A lysine marks this site on MreB, the rod shape-determining protein, here from Actinomycetota. It stands at the start of a strand and offers a partner three things: a charged tip, a greasy stem and a backbone free to hydrogen bond.

The target sequence: MIRLLLQRVGVSRFTRPKVVICVPSAITEVERRAVTDAARRAGAADAQLIEQPMAAAIGAQLPIDEPVGNMVIDIGGGTSETAVISLGGIVALEAVRVGSFDIDNAIQNYVRREHGIAIGERTAEEIKVAIGSAAQTPDEVEAEVSGRDLMMGLPKTVVLTPEEIRYAIDDVVSQIVQSVVRCLAKAPAELAQDFLTRGMYLVGGGGLLRGLAERIERETQVPVRMSQMPLEAVVLGAGHCIENYDALKRMFMGQRR

The starting design, a 63-residue minibinder: DDDEDFIVIFLDDDGNIHRADILFKRNGRLYLLMSIDIDSGDDVDETMERLIELAEEVFRRLQ

This is the structural model for those sequences.
């Protein structure tokens, strides 16, 4: 016993990691409690929840604790979330279960329906990256795609235009843009000038779609800015909570209540 | 400088754990060591326990 205690005192530092749990807005209070309880049962002394839009705003280095409106648009794989953050809290939030995977699926369905060929999900994503856009852009090019001819079952190649792909994805893109519009409409009126001067910050992998920032700007009349690291914003935000853990606790879910 | 070891756990829309990132802070800088993708709908308690044990093992080996 005493020898073991002296060995523990000789260890240079505490080895138990701090736990941060990053949650999307869509999960229920029951699911939130379940994961928090699981972390505590597994031995985490302090397990903190943070909402994904808050983590994204912190990772984008927005002044979330100041009395200004910070707006973040996070376009992920299966979900798009738009939030207004002020004074360390989310003051408006919109989420839709539509993201970059739905764009890929729309391309896949369009090619099947209009060109009579089956393509895989990976091929649809490649088309999106190569020629996909939410708005017309300079220097657009056509792309060839190969798939299985649904009539004959043989390999077939077709030429796709950026215009037809833009048409194919327009409904999905419109759903994302309308969620941004709804979030703006829910925001406190006193923050409207902040949005006009500071813009809205676009993050997430789906935020890389060509012409999306421009289309959101056109439909909202509010500037859209790309974060420096749109793919990494959420992870960086969660990591930054570690640097000022006590000062940022008030931003964690449940701490203010 | 306070050295700190962290795990960030990501939930999907159904409340399942789908990713964990292991991070550490050294000399005032934050580093991402690894990302772990989780495909199964495994029990949240069991998955959490395994991830925390893995993170402890990883950090012990960094010393």
């Amino acid at each position: 016993m005493i020898r073991l205690l002296l060995q523990r005192v000789g260890v240079s530092r505490f080895t138990r990691p701090k736990v941060v749990i990053c949650v999307p807005s869509a999960i229920t209070e029951v699911e939130r409690r379940a994961v928090t309880d699981a972390a505590r049962r597994a031995g985490a002394a302090d397990a903190q929840l943070i909402e994904q839009p808050m983590a994204a705003a912190i990772g984008a280095q927005l002044p979330i604790d100041e009395p200004v409106g910070n707006m973040v648009i996070d376009i992920g794989g299966g979900t798009s979330e738009t939030a207004v953050i002020s004074l360390g809290g989310i003051v408006a939030l919109e989420a839709v279960r539509v993201g970059s995977f739905d764009i890929d699926n729309a391309i896949q369905n369009y090619v099947r329906r209009e060109h009579g060929i089956a393509i895989g999900e990976r091929t649809a994503e490649e088309i999106k990256v190569a020629i996909g856009s939410a708005a017309q852009t300079p220097d657009e090019v056509e792309a060839e795609v190969s798939g299985r001819d649904l009539m004959m079952g043989l390999p077939k190649t077709v030429v796709l235009t950026p215009e037809e792909i833009r048409y194919a994805i327009d409904d999905v893109v419109s759903q994302i843009v309308q969620s941004v519009v709804r979030c703006l409409a829910k925001a406190p009126a006193e923050l409207a000038q902040d949005f006009l001067t500071r813009g809205m910050y676009l993050v997430g992998g789906g935020g890389l779609l060509r012409g999306l920032a421009e289309r959101i700007e056109r439909e909202t009349q509010v500037p859209v800015r790309m974060s420096q690291m749109p793919l990494e914003a959420v992870v960086l935000g969660a990591g930054h909570c570690i640097e000022n853990y006590d000062a940022l606790k008030r931003m964690f879910m449940g701490q203010r209540r | 400088d306070d050295d700190e070891d962290f795990i960030v756990i990501f939930l999907d829309d159904d409340g399942n754990i789908h990713r964990a990132d292991i991070l550490f802070k050294r000399n005032g800088r934050l580093y991402l060591l690894m990302s772990i993708d989780i495909d199964s709908g495994d029990d949240v308690d069991e998955t959490m326990e395994r991830l925390i044990e893995l993170a402890e093992e990883v950090f012990r080996r960094l010393q």

Every structure and binding outcome here comes from computational prediction, and none from experiment.

The binder's first strand pairs with the target's strand from that lysine, K18, to C22, while its helix lies against target residues A38, A39 and A42. Edits are always to the binder. Each mutant is built from and compared with the parent, meaning the best design so far.

We begin with E4→Y and F6→Q in the first strand. E4 forms a salt bridge with target K18, and F6 rests against target K18 and I242. The predicted direction for binding: sharply downward. No reliable complex emerges, so the parent stays. Losing a charge pair and a hydrophobic contact together is a plausible cause, though their shares cannot be separated.

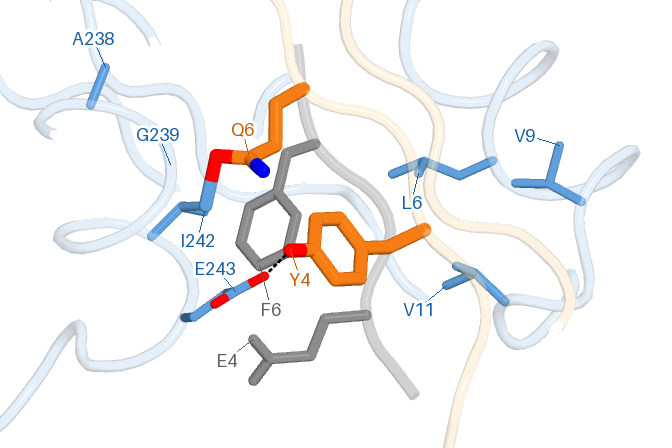
E4→Y and F6→Q near target A238, G239 and I242, with old side chains gray, new ones orange and target residues blue. Dashes in these pictures mark polar contacts in a single prediction; the text follows the consensus of the predictions, so the two can differ.

Next come D5→W, V8→W and, in the helix, M48→G. D5 pairs its backbone with target K18, V8 touches target A238, and M48 covers target A38 and A39. In a word, the prediction is worse, and by a long way. The binder finds no convincing position. Tryptophan may crowd the strand, while glycine removes a packing side chain and tends to loosen helices.

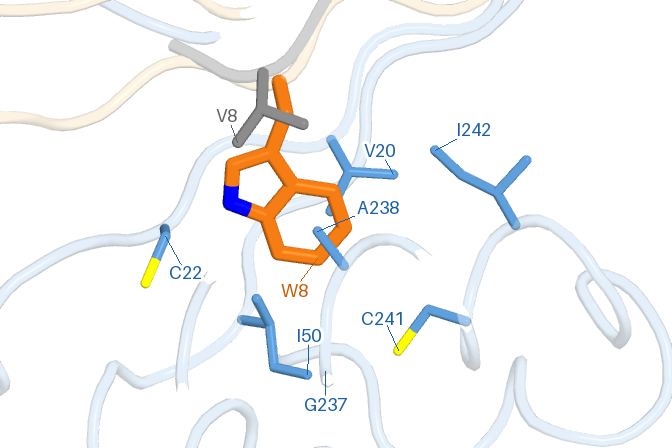
V8→W among target V20, C22, A238 and I242.

D5→N and I9→P both fall on the paired strand, where D5 makes backbone hydrogen bonds with target K18, and I9 with target V20 and C22. The predicted affinity trails the parent's by a wide margin. There is no trustworthy structure to inspect, but proline is the natural suspect, since it lacks the amide hydrogen that strand pairing uses.

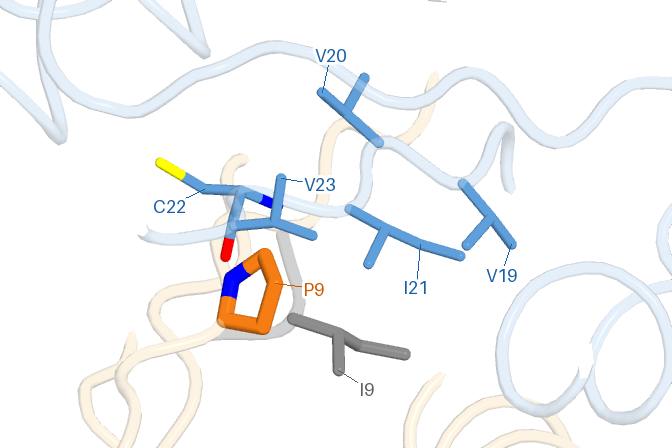
I9→P, laid onto the parent's pose, beside target V19 through V23.

Consider F10→I with K25→T and R26→P in the second strand. F10 sits against target C22, V234 and V235, K25 grazes target E243, and R26 has no lasting contact. The computed consequence: greatly weakened binding. The mutant cannot be placed with confidence. Proline may distort the binder's own sheet, although this mutant isolates none of its edits.

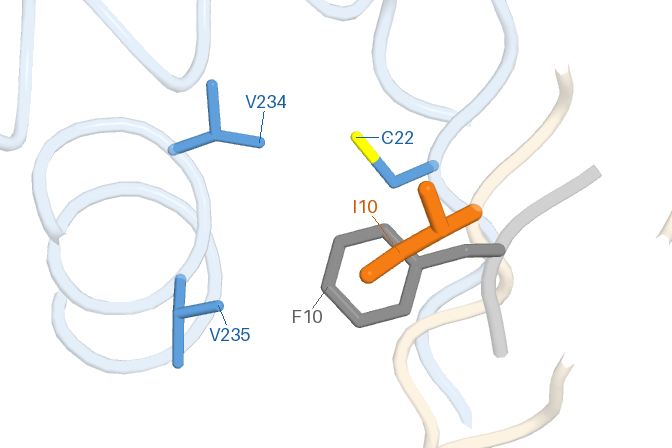
F10→I, superimposed on the parent's pose, with target C22, V234 and V235.

Another mutant combines I9→Y, G15→R and M48→R. I9 pairs with target V20 and C22, loop residue G15 brushes target E31, and M48 lies on target A38 and A39. When these edits are modeled, the complex is severely destabilized, with no dependable arrangement left. Perhaps tyrosine is too bulky for the strand junction, or arginine's charge is unwelcome over a pair of alanines.

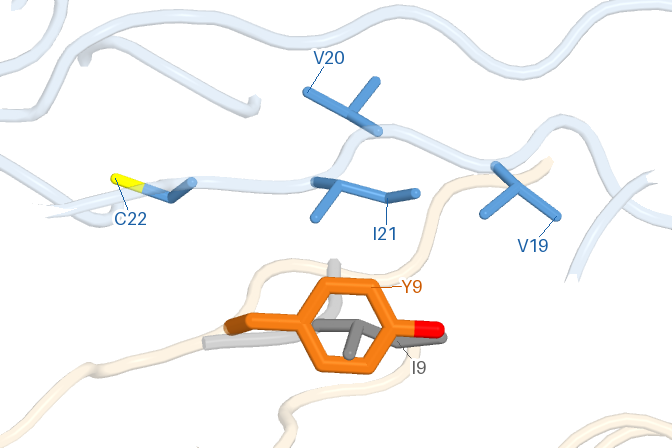
I9→Y, laid onto the parent's pose, beside target V19 through C22.

Now take F6→W, M48→F and Q63→I. F6 contacts target K18 and I242, M48 contacts target A38 and A39, and the terminal Q63 has no regular partner. This mutant is predicted to leave the binder less able to bind. The binder shifts, W6 adds target V20 and Y245, and F48 keeps both alanines. These contacts do not explain the loss, though a rigid ring at position 48 may fit less well than flexible methionine.

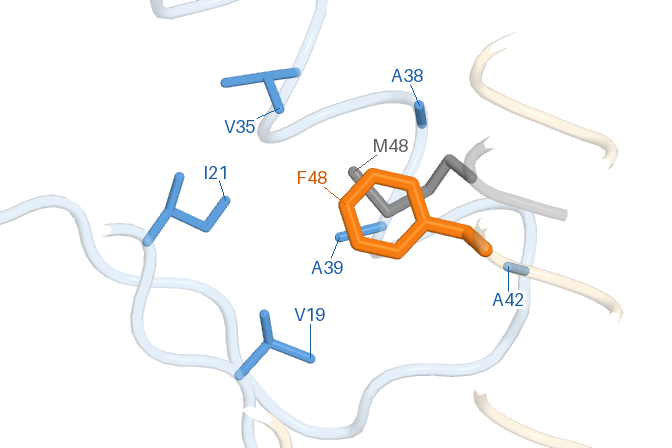
M48→F near target V35, A38, A39 and A42.

Still on the starting design, we have R29→K in the third strand and E56→Q in the helix. R29 has no stable target contact, and E56 leans on target P17. The predicted direction for binding: upward. This mutant becomes the parent.

Q56 only skims target F14 and T15, but the binder moves. Its D5 now touches target F14 and hydrogen bonds with T15, while its I7, V8 and L30 give up some packing. Removing a charge beside a largely nonpolar patch may allow the resettling, but a contribution from K29 cannot be excluded.

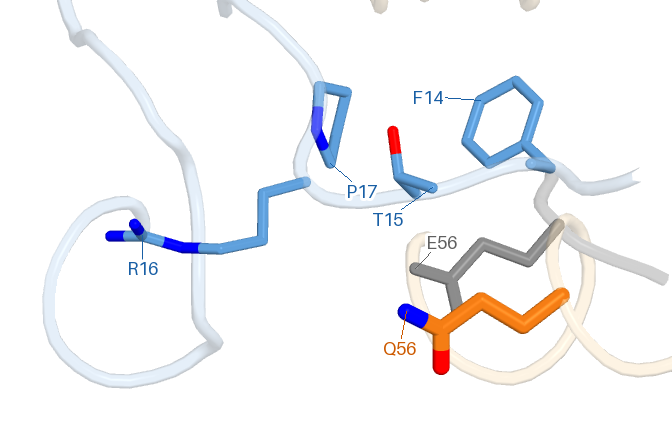
E56→Q beside target F14, T15, R16 and P17.

The next edits are D5→L, D13→A and G15→L. Besides pairing with target K18, D5 engages target F14, T15 and P17. In the loop, D13 hydrogen bonds to target G78 and T79, and G15 hardly reaches target I27 and E31. One word for the prediction: better. All three edits are carried forward.

L5 keeps the pairing and the P17 contact, A13 hydrogen bonds through its backbone to target R97, and L15 spreads over target P24, I27 and E31. The binder shifts again, bringing its L11 backbone to target Q52 and releasing contacts made by its I22 and F24. Added nonpolar packing and fewer carboxylates to bury could both help.

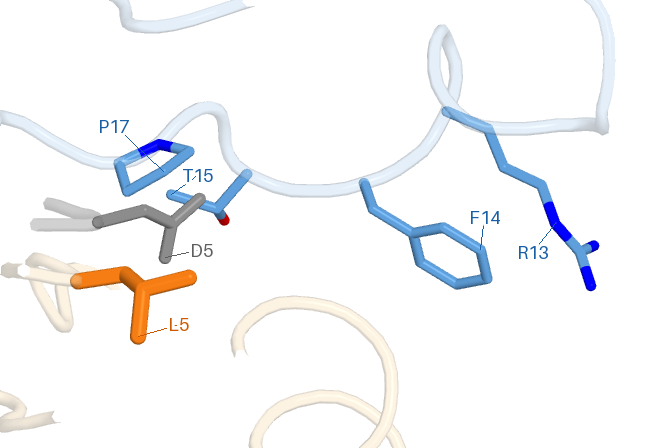
D5→L with target R13, F14, T15 and P17.

Then come L5→D, K25→R and M48→H. L5 touches target P17, K25 hydrogen bonds to the backbone of target I242 and E243, and M48 now meets target A39 and A42. The expected affinity falls far short of the parent's. In a shifted complex, D5 still pairs with target K18, but R25 loses the hydrogen bonds and H48 disengages. Loosening both flanks of the paired strand probably contributes.

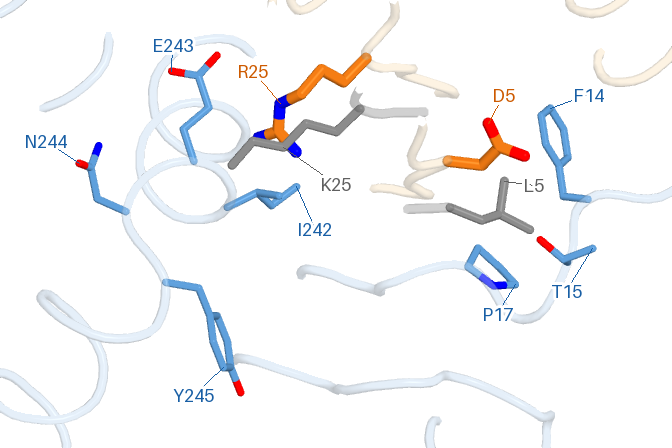
L5→D and K25→R with target F14, P17, I242 and E243.

I7→K, D21→S and R60→T span the binder. I7 touches target P17 and pairs with K18 and V20, D21 just reaches target V235, and R60 lies against target F14. The modeled consequence: much weaker binding, with no credible docking. One reading is that lysine forces a charge into the nonpolar seam between the proteins, though the other edits may share the cost.

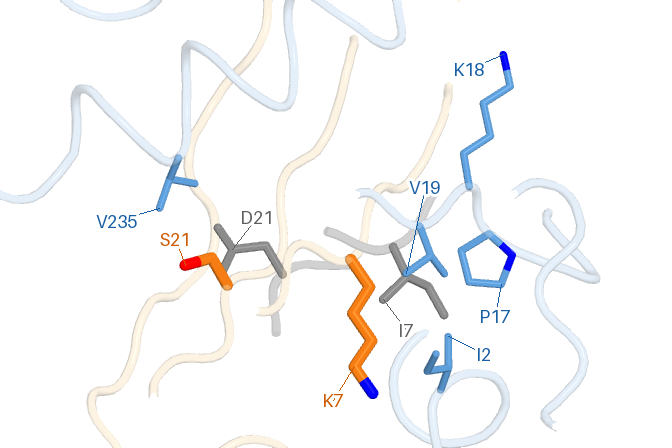
I7→K and D21→S with target P17, K18, V19 and V235.

I9→A and I52→V both shorten side chains. That of I9 contacts target V19 and I21, and helix residue I52 contacts target P17, A42, G43 and A44. Once modeled, the complex is essentially unaffected, and the parent is kept. A9 retains the pairing and I21, while V52 retains P17 and A42. Binder I7 and M48 take over target V19, which may compensate.

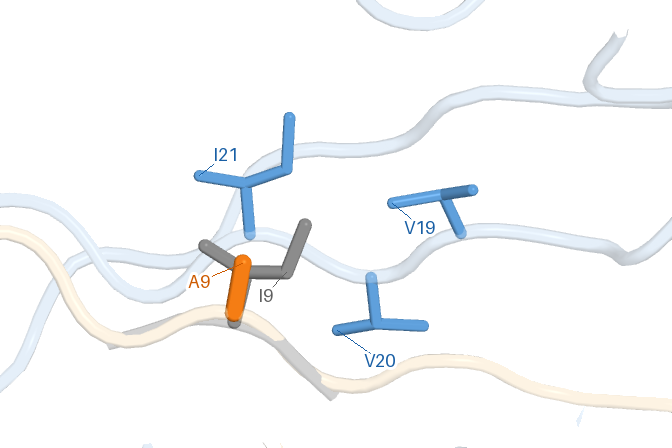
I9→A opposite target V19, V20 and I21.

I52→V appears again, now with R60→A. I52 sits between target P17 and the stretch from A42 to A44, and R60 rests on target F14. This mutant is expected to be about as able to bind as the parent, which stays. V52 loses target G43 and A44, and A60 holds no contact, suggesting that these peripheral interactions add little.

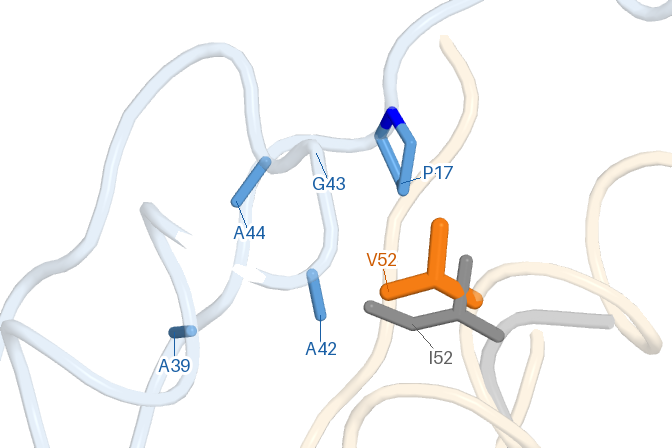
I52→V near target P17, A42, G43 and A44.

Turn to F6→W, L15→V and V44→L. F6 contacts target K18, I242 and Y245, L15 covers target P24, I27 and E31, and helix residue V44 makes no consistent contact. The computed direction for binding: upward. This is the new parent.

W6 adds target V20, L44 reaches target V35 and A38, and V15 lets go of P24. The salt bridge from binder E4 to target K18 also disappears. Extra hydrophobic burial is the likely gain. Since F6→W also occurs in an earlier losing mutant, the credit belongs to the combination.

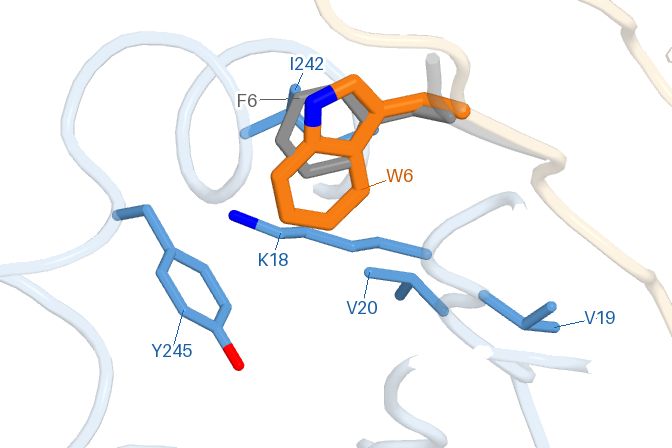
F6→W among target K18, V20, I242 and Y245.

On this parent we make V8→I, A13→S and I52→V. V8 touches target A238, A13 meets target T79 and R97, and I52 spans target P17 and A42 to A44. In a word, the prediction is neutral, and the edits are not kept. I8 adds target I242, S13 hydrogen bonds to T79 and R97, and binder E4 regains its salt bridge, while V52 covers less. The changes may be individually small, or may cancel.

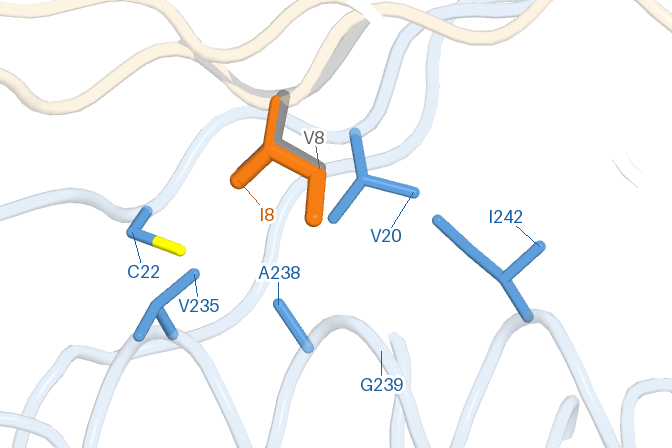
V8→I near target V20, A238 and I242.

Next are W6→I, I9→W and K25→H. W6 lies among target K18, V20, I242 and Y245, I9 meets target V19 and I21, and K25 bonds to the backbone of target I242 and E243. The computed affinity lags far behind the parent's. The binder shifts, I6 scarcely reaches K18, and H25 loses its hold. W9 keeps the pairing and even adds target A39, but its bulk may displace the binder just as two other supports are removed.

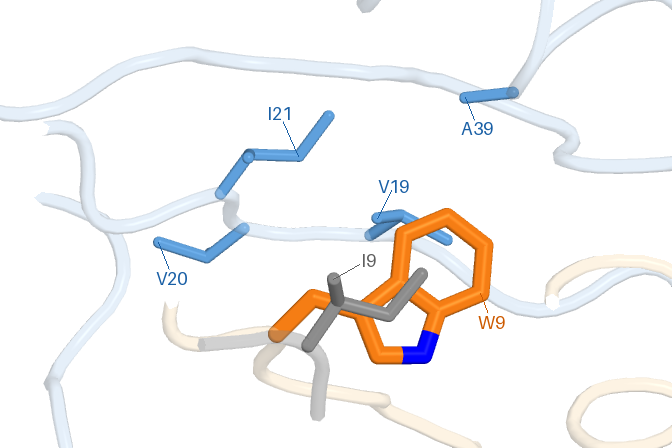
I9→W with target V19, V20, I21 and A39.

Another set is F10→I, E49→R and I52→V. F10 contacts target C22, V234 and V235, E49 touches target A42, and I52 covers target P17 and A42 to A44. The predicted consequence: roughly preserved binding, with no change of parent. I10 keeps C22 and V235, R49 only brushes A42, and V52 again covers less. Isoleucine apparently suffices at position 10, which points to K25→T or R26→P in the earlier collapse, albeit on a different parent.

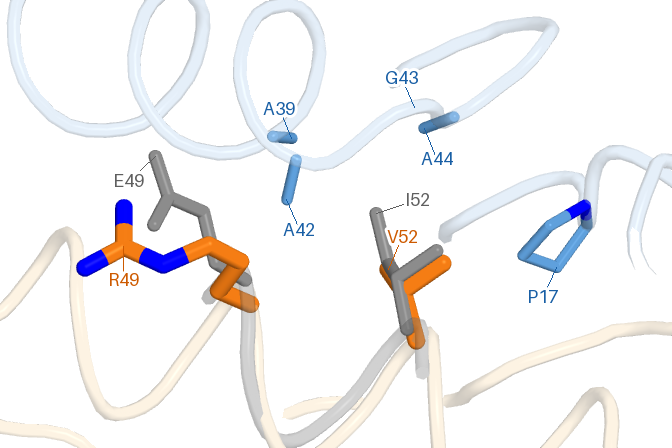
I52→V and E49→R near target P17, A42, G43 and A44.

Now combine I9→V, F10→I and A13→G. I9 rests on target V19 and I21, F10 on target C22, V234 and V235, and A13 on target T79 and R97. In the model, the complex is about as stable as before, so the parent stands. Each position sheds some packing, yet V9 keeps its strand pairing and G13 its bond to R97. Backbone hydrogen bonds seem to matter more here than the trimmed atoms.

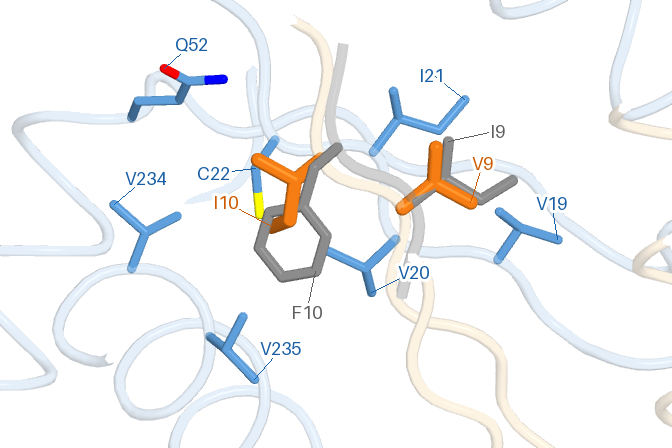
I9→V and F10→I with target V19, I21, C22, V234 and V235.

The best design overall carries D5→L, F6→W, D13→A, G15→V (by way of leucine), R29→K, V44→L and E56→Q. It is predicted to bind far better than the start, through a confidently modeled interface.

Its sequence: DDDELWIVIFLDADVNIHRADILFKRNGKLYLLMSIDIDSGDDLDETMERLIELAQEVFRRLQ

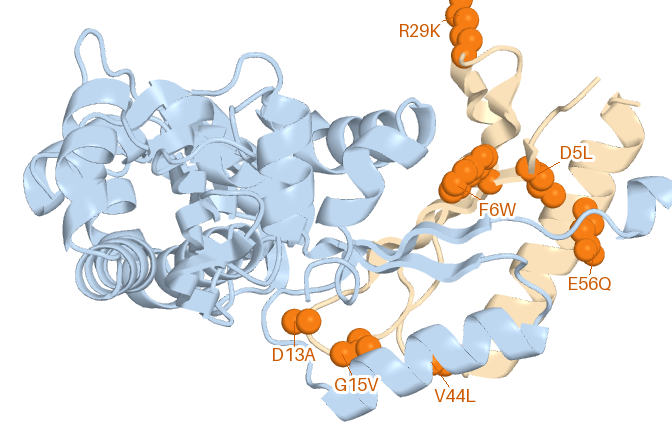
The whole final complex, with the target pale blue, the binder pale orange and side chains that differ from the start as orange spheres.

What the predictions favor is, first, an unbroken binder strand from position 5 to 11, paired with the backbone of target K18, V20 and C22. Its side chains are best kept nonpolar: leucine at 5 and 11, an aromatic at 6 reaching target I242, isoleucine at 7, valine or isoleucine at 8, a small or medium aliphatic at 9, and phenylalanine or isoleucine at 10.

Around that strand, the favored binder has a small residue at 13 and aspartate at 14 beside target R97, an aliphatic at 15, and lysine at 25 for the backbone of target I242 and E243. Its helix presents L44, M48 and isoleucine or valine at 52 to the target's alanine-rich surface, with neutral Q56 near target T15.

The predictions disfavor mutants with proline in a strand, large aromatics at 8 or 9, a charge at 7, no ring at 6, or a replacement for K25 or M48. Because all of these changes arrive alongside other edits, each warning remains an inference.